# Changing a nanobody against a bacterial DUF427 protein

A phenylalanine on a helix is the landmark of this site on a bacterial DUF427 domain-containing protein. Nearby strands and loops mix nonpolar and charged side chains.

Target sequence: MVSAIWNDATIATSNETVVVEGNHYFPPSAVDFGLLEMSPHTSVCPIKGTARYFHVRVGDALNANAAWTYPDPTPEAEGIRDHVAFWKGVDVA

Starting nanobody: EVQLVESGGGLVQPGGSLTLSCAASGFTISNSGMAWYRQAPGKKRELVAAILPTWRKEYMDSVKGRFTISRDNAKNSVYLQMNSLRAEDTAVYYCARLSLNTLTPDSWGQGTLVTVSS

Computed backbone of the complex, before any changes:
């Protein structure tokens, strides 16, 4: 079982994460989107497609662009469609 | 108790527009898929549009480019902007909560009637 924790809040927990390039991708049903705010930031991976980002918010604390998802992935990345991954100090273990 | 309350239905001429609203209570929509379905007399209820927390939106082919689904997590509400309405869009429109596991409805609103007629 893997959890994503930031600022003492559990953002996601799953036994069914997909690991791609060392990142745990959590299925959307395992994510507390109440702790995520939509960001206008995007990035492009040639292999996976366009990533859309969320800020992680716990109370008044904000970790900008600390989560990402591929809502329209390439065929190679279909297995992580709508999954959410975390970085920037979010503790994933 | 989960409740979904639709509003904004009415009578509109072909080519007209309506905005449907769905106010959710008893749960926070941020952790759910949300969808609009419709049912015309004598037909099965069919998916019109869906929106996921991951920014993914889905539309049935006949409404693409005319309808837009959106969500406002702060107001716990989902909307359907319907433009360029046609007679075949006449139906009762239902708001639904989707399980993110199955992407199928697990809760329904009472429906709002949309009539497109001259």
């Amino acid at each position: 079982m893997v959890s994503a924790i930031w600022n003492d809040a559990t953002i996601a927990t799953s036994n069914e994460t997909v690991v791609v390039e060392g990142n745990h991708y959590f299925p959307p049903s395992a994510v507390d989107f109440g702790l995520l705010e939509m960001s206008p930031h995007t990035s492009v991976c040639p292999i996976k497609g366009t990533a859309r980002y969320f800020h992680v918010r716990v109370g008044d604390a904000l970790n900008a662009n600390a989560a990402w998802t591929y809502p329209d992935p390439t065929p190679e990345a279909e297995g992580i469609r709508d999954h959410v991954a975390f970085w920037k100090g979010v503790d994933v273990a | 108790e989960v409740q979904l309350v639709e509003s904004g239905g009415g009578l509109v001429q072909p080519g007209g527009s309506l905005t449907l609203s769905c106010a959710a209570s008893g749960f926070t929509i941020s952790n759910s898929g949300m969808a609009w379905y419709r049912q015309a007399p004598g037909k099965k209820r069919e998916l019109v549009a869906a929106i996921l927390p991951t920014w993914r939106k889905e539309y049935m082919d006949s409404v693409k480019g005319r309808f837009t689904i959106s969500r406002d997590n702060a107001k716990n509400s989902v909307y359907l902007q319907m433009n360029s309405l046609r007679a075949e869009d006449t139906a009762v429109y239902y708001c639904a909560r989707l399980s993110l596991n199955t992407l199928t409805p697990d809760s329904w609103g009472q429906g709002t009637l949309v009539t497109v007629s001259s």

All structures and outcomes here are computed predictions, not laboratory measurements. Residues are numbered sequentially, without an antibody scheme.

Initially, the binder's Asn31 (in loop CDR1), Pro53 and Thr54 (CDR2) meet that landmark, target Phe33, while CDR3 touches target Pro28 and Ser29. Each trial alters the working design, the best so far, and is compared with it.

## Trial 1: p.Pro53Met

What happens when flexible methionine replaces this CDR2 proline?

Prediction: The variant ranks far worse. Proline rests against target Phe33, whereas the methionine variant cannot be placed reliably. In this sequence, the loop may depend on proline's rigidity.

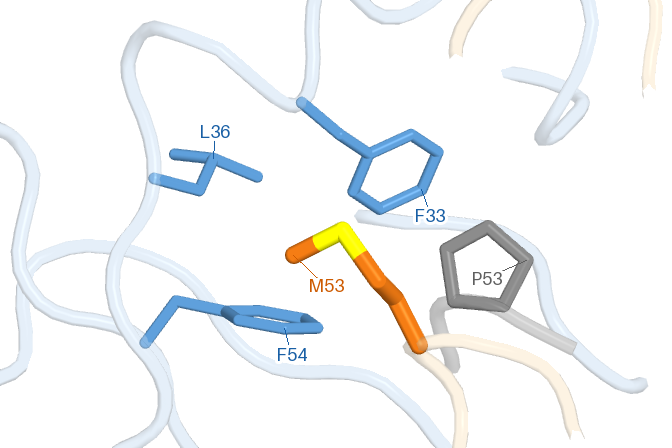
The p.Pro53Met change (old side chain gray, new orange) beside target Phe33, Leu36 and Phe54 (blue). These views use one predicted model apiece and draw its polar contacts as dashes; some don't hold up in repeat predictions, and the text doesn't count them.

## Trial 2: p.Leu52Lys

How does a positive charge fare one position earlier?

Prediction: Predicted binding is greatly reduced. Leucine only grazes target Asp82, and although lysine could in principle pair with that acid, no dependable complex emerges. Leucine's role may be to support CDR2 itself.

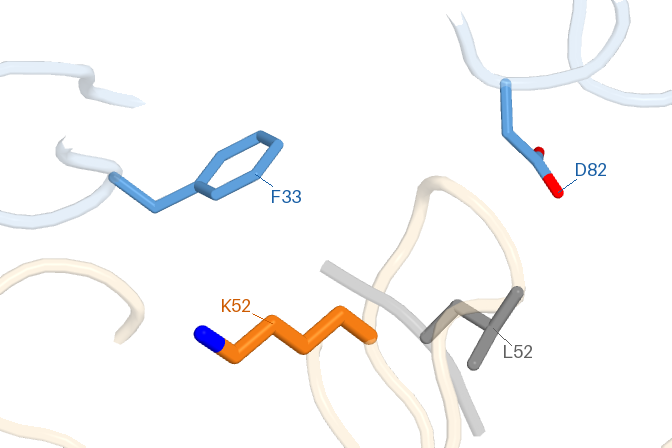
The p.Leu52Lys change with target Phe33 and Asp82.

## Trial 3: p.Pro53Val

What does compact valine do in proline's place?

Prediction: It ranks much worse, leaving the binder's position uncertain. Valine is nonpolar, like the proline that touches target Phe33, so that property alone seems insufficient.

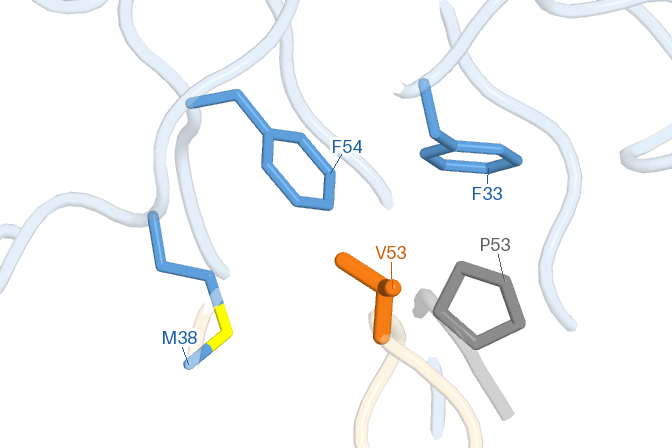
The p.Pro53Val change with target Phe33, Met38 and Phe54.

## Trial 4: p.Thr54Ala

What follows from trimming this CDR2 threonine to alanine?

Prediction: Predicted binding is sharply reduced, with no trustworthy arrangement of the complex. Threonine lies against target Phe33 and Asp82 and hydrogen-bonds to the latter. Alanine lacks both its hydroxyl and its branching methyl, and either loss could matter.

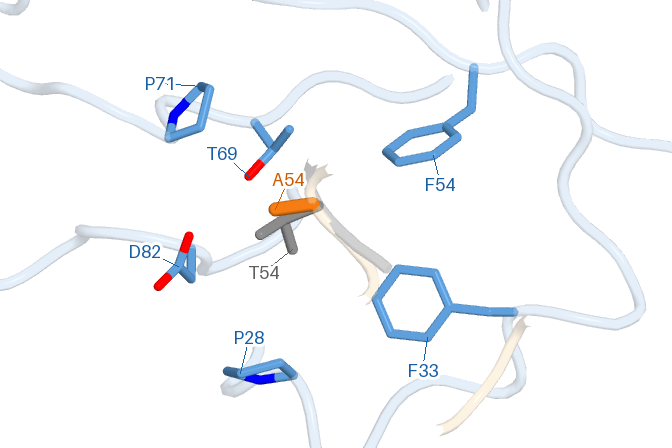
The p.Thr54Ala change, superposed, with target Pro28, Phe33, Phe54 and Asp82.

## Trial 5: p.Trp55Phe

How does a smaller aromatic side chain fare in CDR2?

Prediction: It ranks better and joins the working design. Phenylalanine keeps tryptophan's contacts with target Met38, Arg52 and Phe54 and adds Tyr53, Thr69 and Pro71. A single ring probably settles more snugly against these strands and the adjoining loop.

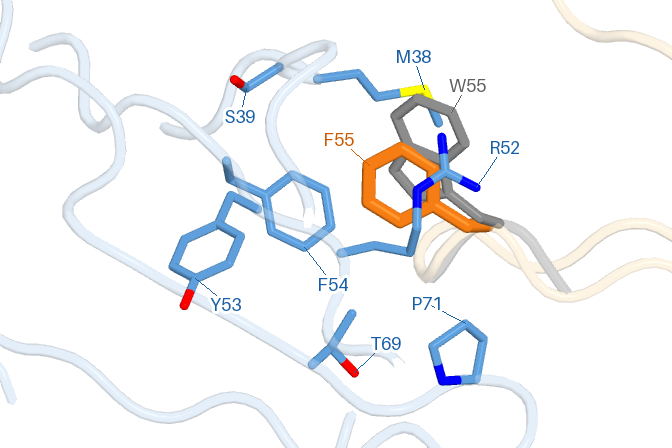
The p.Trp55Phe change with target Met38, Arg52, Tyr53, Phe54, Thr69 and Pro71.

## Trial 6: p.Thr28Ser, p.Asn31Arg, p.Ser32Ala, p.Pro53Met

What if three CDR1 changes accompany methionine at 53?

Prediction: Predicted binding is improved, and all four changes are carried forward. Where proline touches only target Phe33, Met53 also reaches Leu36, Met38 and Phe54, a nonpolar patch suited to its pliable side chain.

Binder Asn31 hydrogen-bonds to target Asp32 and the Phe33 backbone. Arginine instead bonds to the target's Gly34 backbone and lies along Glu37, though near the like charge of Arg57. Binder positions 28 and 32 make no lasting contact before or after.

Elsewhere, binder Ser30 gains a backbone-to-backbone hydrogen bond with target Met38, which framework Arg71 now also touches. Binder Leu100 moves from target Pro28 to Phe33, Thr54 loses its bond to target Asp82, and Phe55 leaves target Tyr53. No single change can take the credit, but the contrast with trial 1 suggests that methionine's effect depends on its neighbours.

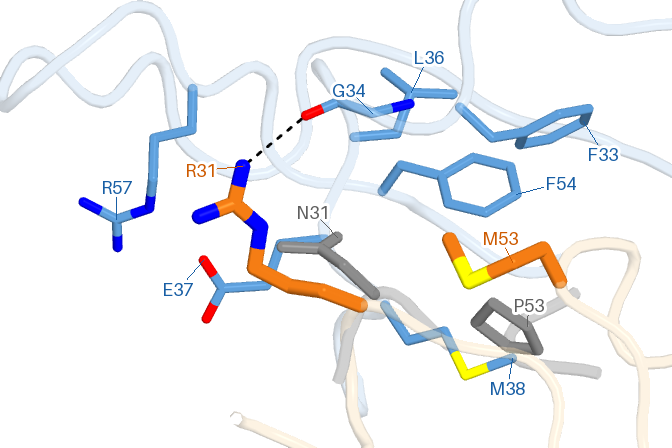
The p.Asn31Arg and p.Pro53Met changes, superposed, with target Phe33, Gly34, Leu36, Glu37 and Met38.

## Trial 7: p.Arg31Asn, p.Met53Pro, p.Phe55Trp, p.Leu100Gly

What comes of restoring three original residues and putting glycine in CDR3?

Prediction: The combination ranks far worse and has no reliable placement. It replaces binder side chains touching target Phe33, Glu37 and Met38, among others. Undoing trial 5 plausibly contributes, but the effects cannot be separated here.

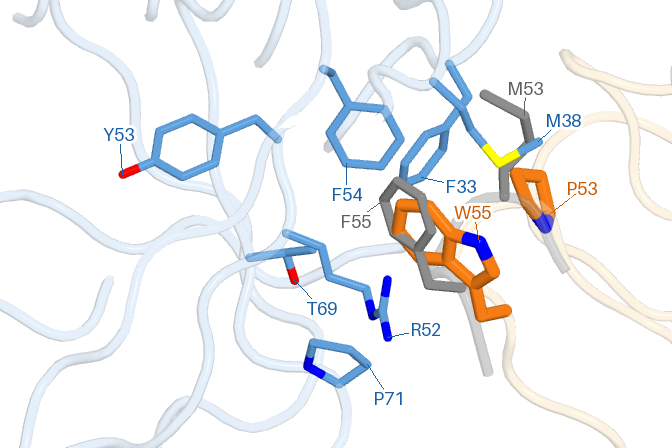
The p.Phe55Trp and p.Met53Pro changes with target Phe33, Met38, Arg52 and Phe54.

## Trial 8: p.Ser30Lys, p.Met53Gln, p.Thr54His, p.Arg56Glu

How do these polar and charged replacements in CDR1 and CDR2 fare?

Prediction: Predicted binding is strongly reduced, and the complex is left uncertain. Glutamate at binder position 56 removes a positive charge near target Arg81, which looks sensible. However, glutamine may suit the nonpolar patch poorly, histidine may crowd position 54, and lysine may disturb the backbone bond to target Met38.

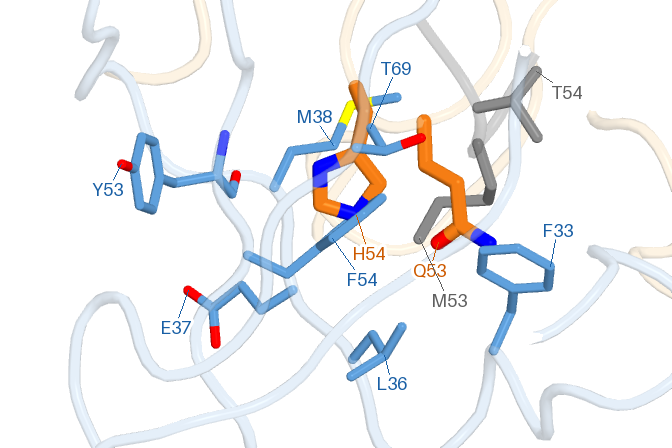
The p.Met53Gln and p.Thr54His changes, superposed, with target Phe33, Leu36, Met38 and Phe54.

## Trial 9: p.Arg31Asn, p.Ala32Thr, p.Phe55Trp, p.Asn101Thr

What about two reversions plus threonines in CDR1 and CDR3?

Prediction: This set ranks much worse, without a convincing fit. In the working design, binder Ala32 and Asn101 have no persistent target contacts, while Arg31 and Phe55 do. Suspicion therefore falls on the reversions, both shared with trial 7, although neither is isolated here.

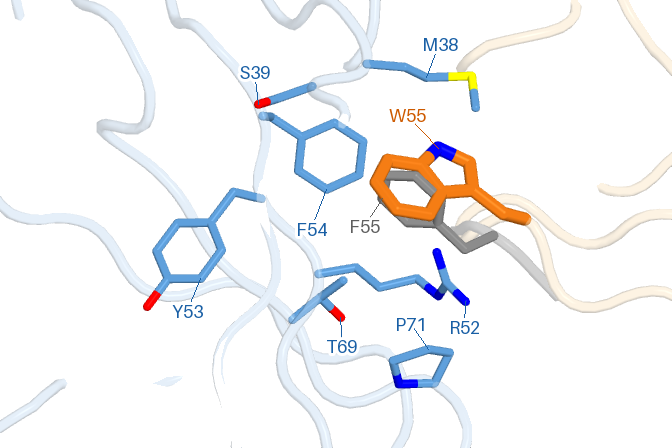
The p.Phe55Trp change with target Met38, Arg52, Phe54 and Pro71.

## Trial 10: p.Met53Phe

How does an aromatic ring compare with methionine in CDR2?

Prediction: The ring ranks far worse, and its contacts cannot be assigned. Methionine fits among target Phe33, Leu36, Met38 and Phe54, where phenylalanine may be too broad and rigid.

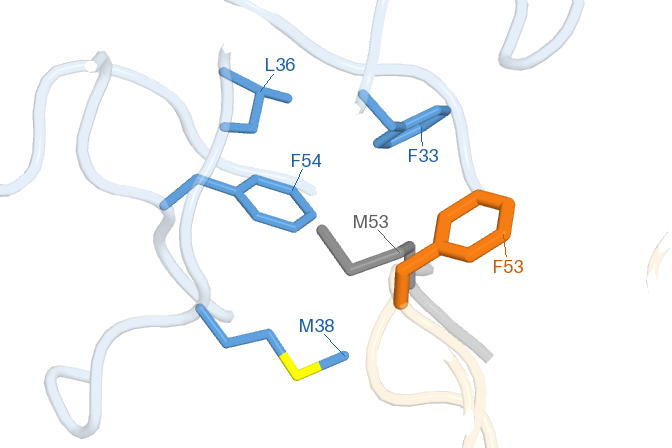
The p.Met53Phe change with target Phe33, Leu36, Met38 and Phe54.

## Trial 11: p.Leu100Gly

What happens when removing this CDR3 side chain is the only change?

Prediction: Predicted binding is improved, so Gly100 enters the working design. Leucine's contact with target Phe33 disappears, and binder Asn101 settles against that ring instead. Glycine makes no stable contact itself but may let the loop rearrange. This points to the reversions as the likely trouble in trial 7.

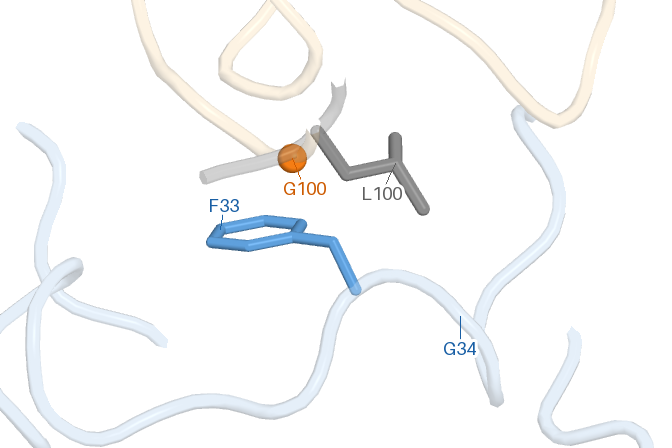
The p.Leu100Gly change with target Phe33 and Gly34.

## Trial 12: p.Phe55Leu

What is the effect of exchanging this CDR2 ring for a branched side chain?

Prediction: Leucine ranks much worse and yields no dependable complex. Phenylalanine spans target Met38, Arg52, Phe54, Thr69 and Pro71, a surface that leucine probably lacks the reach and flat face to cover.

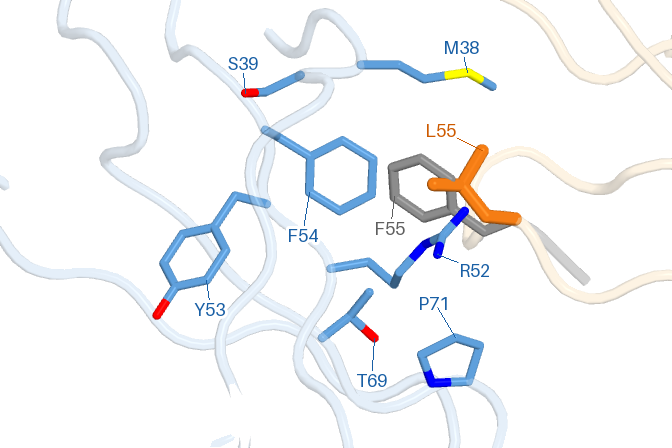
The p.Phe55Leu change with target Met38, Arg52, Phe54, Thr69 and Pro71.

## Trial 13: p.Met53Tyr

How does tyrosine fare at position 53?

Prediction: Predicted binding is greatly reduced, with no clear placement. Methionine now touches target Phe33, Leu36 and Met38. Tyrosine's result echoes phenylalanine's, suggesting that the ring is a problem with or without a hydroxyl.

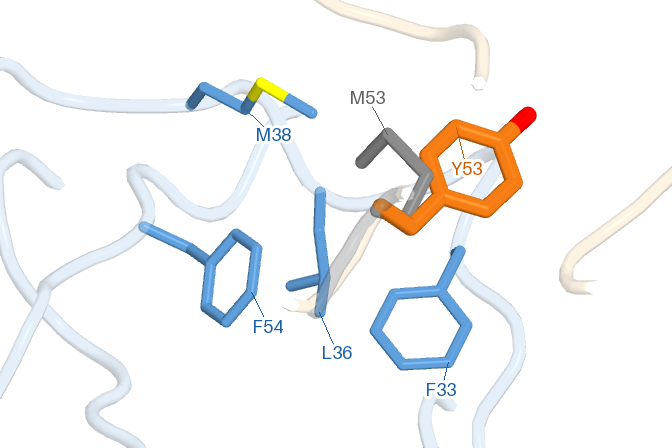
The p.Met53Tyr change with target Phe33, Leu36, Met38 and Phe54.

## Trial 14: p.Met53Leu, p.Thr54His, p.Phe55Asn, p.Asn101Lys

What if three consecutive CDR2 residues change along with one in CDR3?

Prediction: The variant ranks far worse and cannot be positioned with confidence. Binder Met53, Thr54 and Asn101 all touch target Phe33, so much of its surroundings changes at once. Small, polar asparagine is also an unlikely substitute for the ring at 55, but no single cause can be identified.

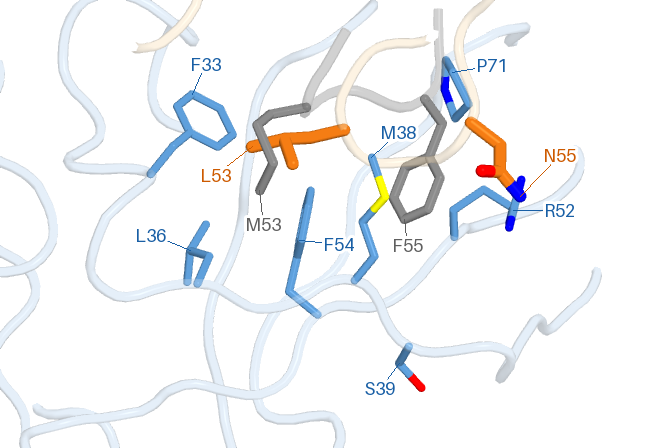
The p.Phe55Asn and p.Met53Leu changes, superposed, with target Phe33, Leu36, Met38, Arg52 and Phe54.

## Trial 15: p.Ser30Trp

What does a large side chain do at this CDR1 position?

Prediction: It ranks worse, so serine stays. The backbone bond to target Met38 survives, and tryptophan adds contact with target Glu37. However, binder Arg71 now lies near target Arg52, and repulsion between them may offset the added packing.

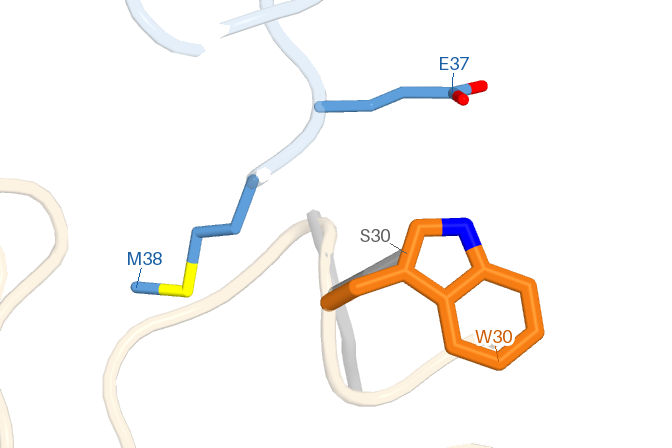
The p.Ser30Trp change with target Glu37 and Met38.

## Trial 16: p.Arg31Thr

How does short, neutral threonine compare with this CDR1 arginine?

Prediction: Predicted binding is essentially unchanged, and the working design keeps arginine. Threonine loses the bond to target Gly34 and only brushes Leu36 and Glu37, but it also removes the like charge near target Arg57. These effects may roughly cancel.

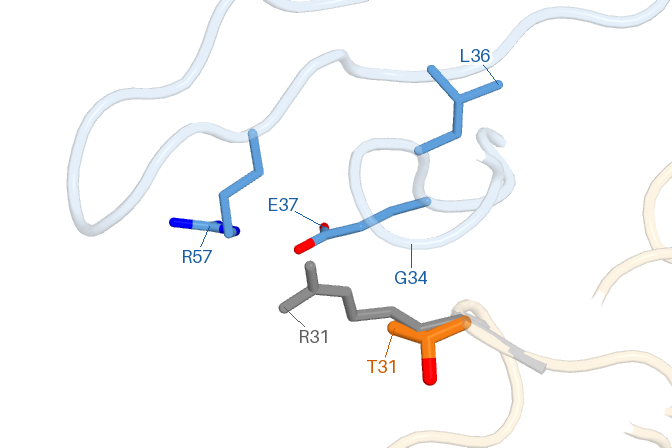
The p.Arg31Thr change with target Gly34, Leu36, Glu37 and Arg57.

## The resulting design

The best design overall is the one from trial 11: EVQLVESGGGLVQPGGSLTLSCAASGFSISRAGMAWYRQAPGKKRELVAAILMTFRKEYMDSVKGRFTISRDNAKNSVYLQMNSLRAEDTAVYYCARLSGNTLTPDSWGQGTLVTVSS

It carries p.Thr28Ser, p.Asn31Arg, p.Ser32Ala, p.Pro53Met, p.Trp55Phe and p.Leu100Gly. It ranks far better than the start, and its interface is predicted with moderate confidence.

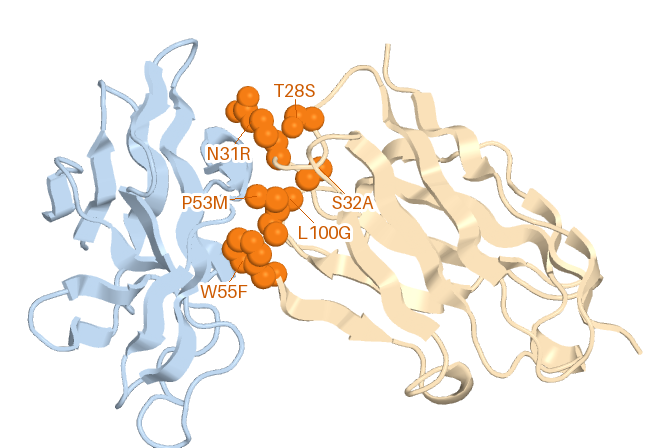
The whole final complex, target pale blue and binder pale orange, with side chains that differ from the start as orange spheres.

## What this target wants from a binder

The predictions favor a closely fitted CDR2 over the target's Phe33, Leu36, Met38 and Phe54. Binder position 55 does best with phenylalanine, ahead of tryptophan or leucine. Position 53 suits methionine alongside Phe55 and the altered CDR1, although proline beats both methionine and valine in the starting sequence. Threonine is preferred to alanine at 54, and leucine to lysine at 52.

Around this core, the predictions favor small Ser30, whose backbone pairs with target Met38, and flexible Gly100, with neighbouring Asn101 against target Phe33. Binder position 31 accepts arginine or threonine. They argue against aromatic rings at 53, tryptophan at 30, and replacing several core residues with polar ones at once.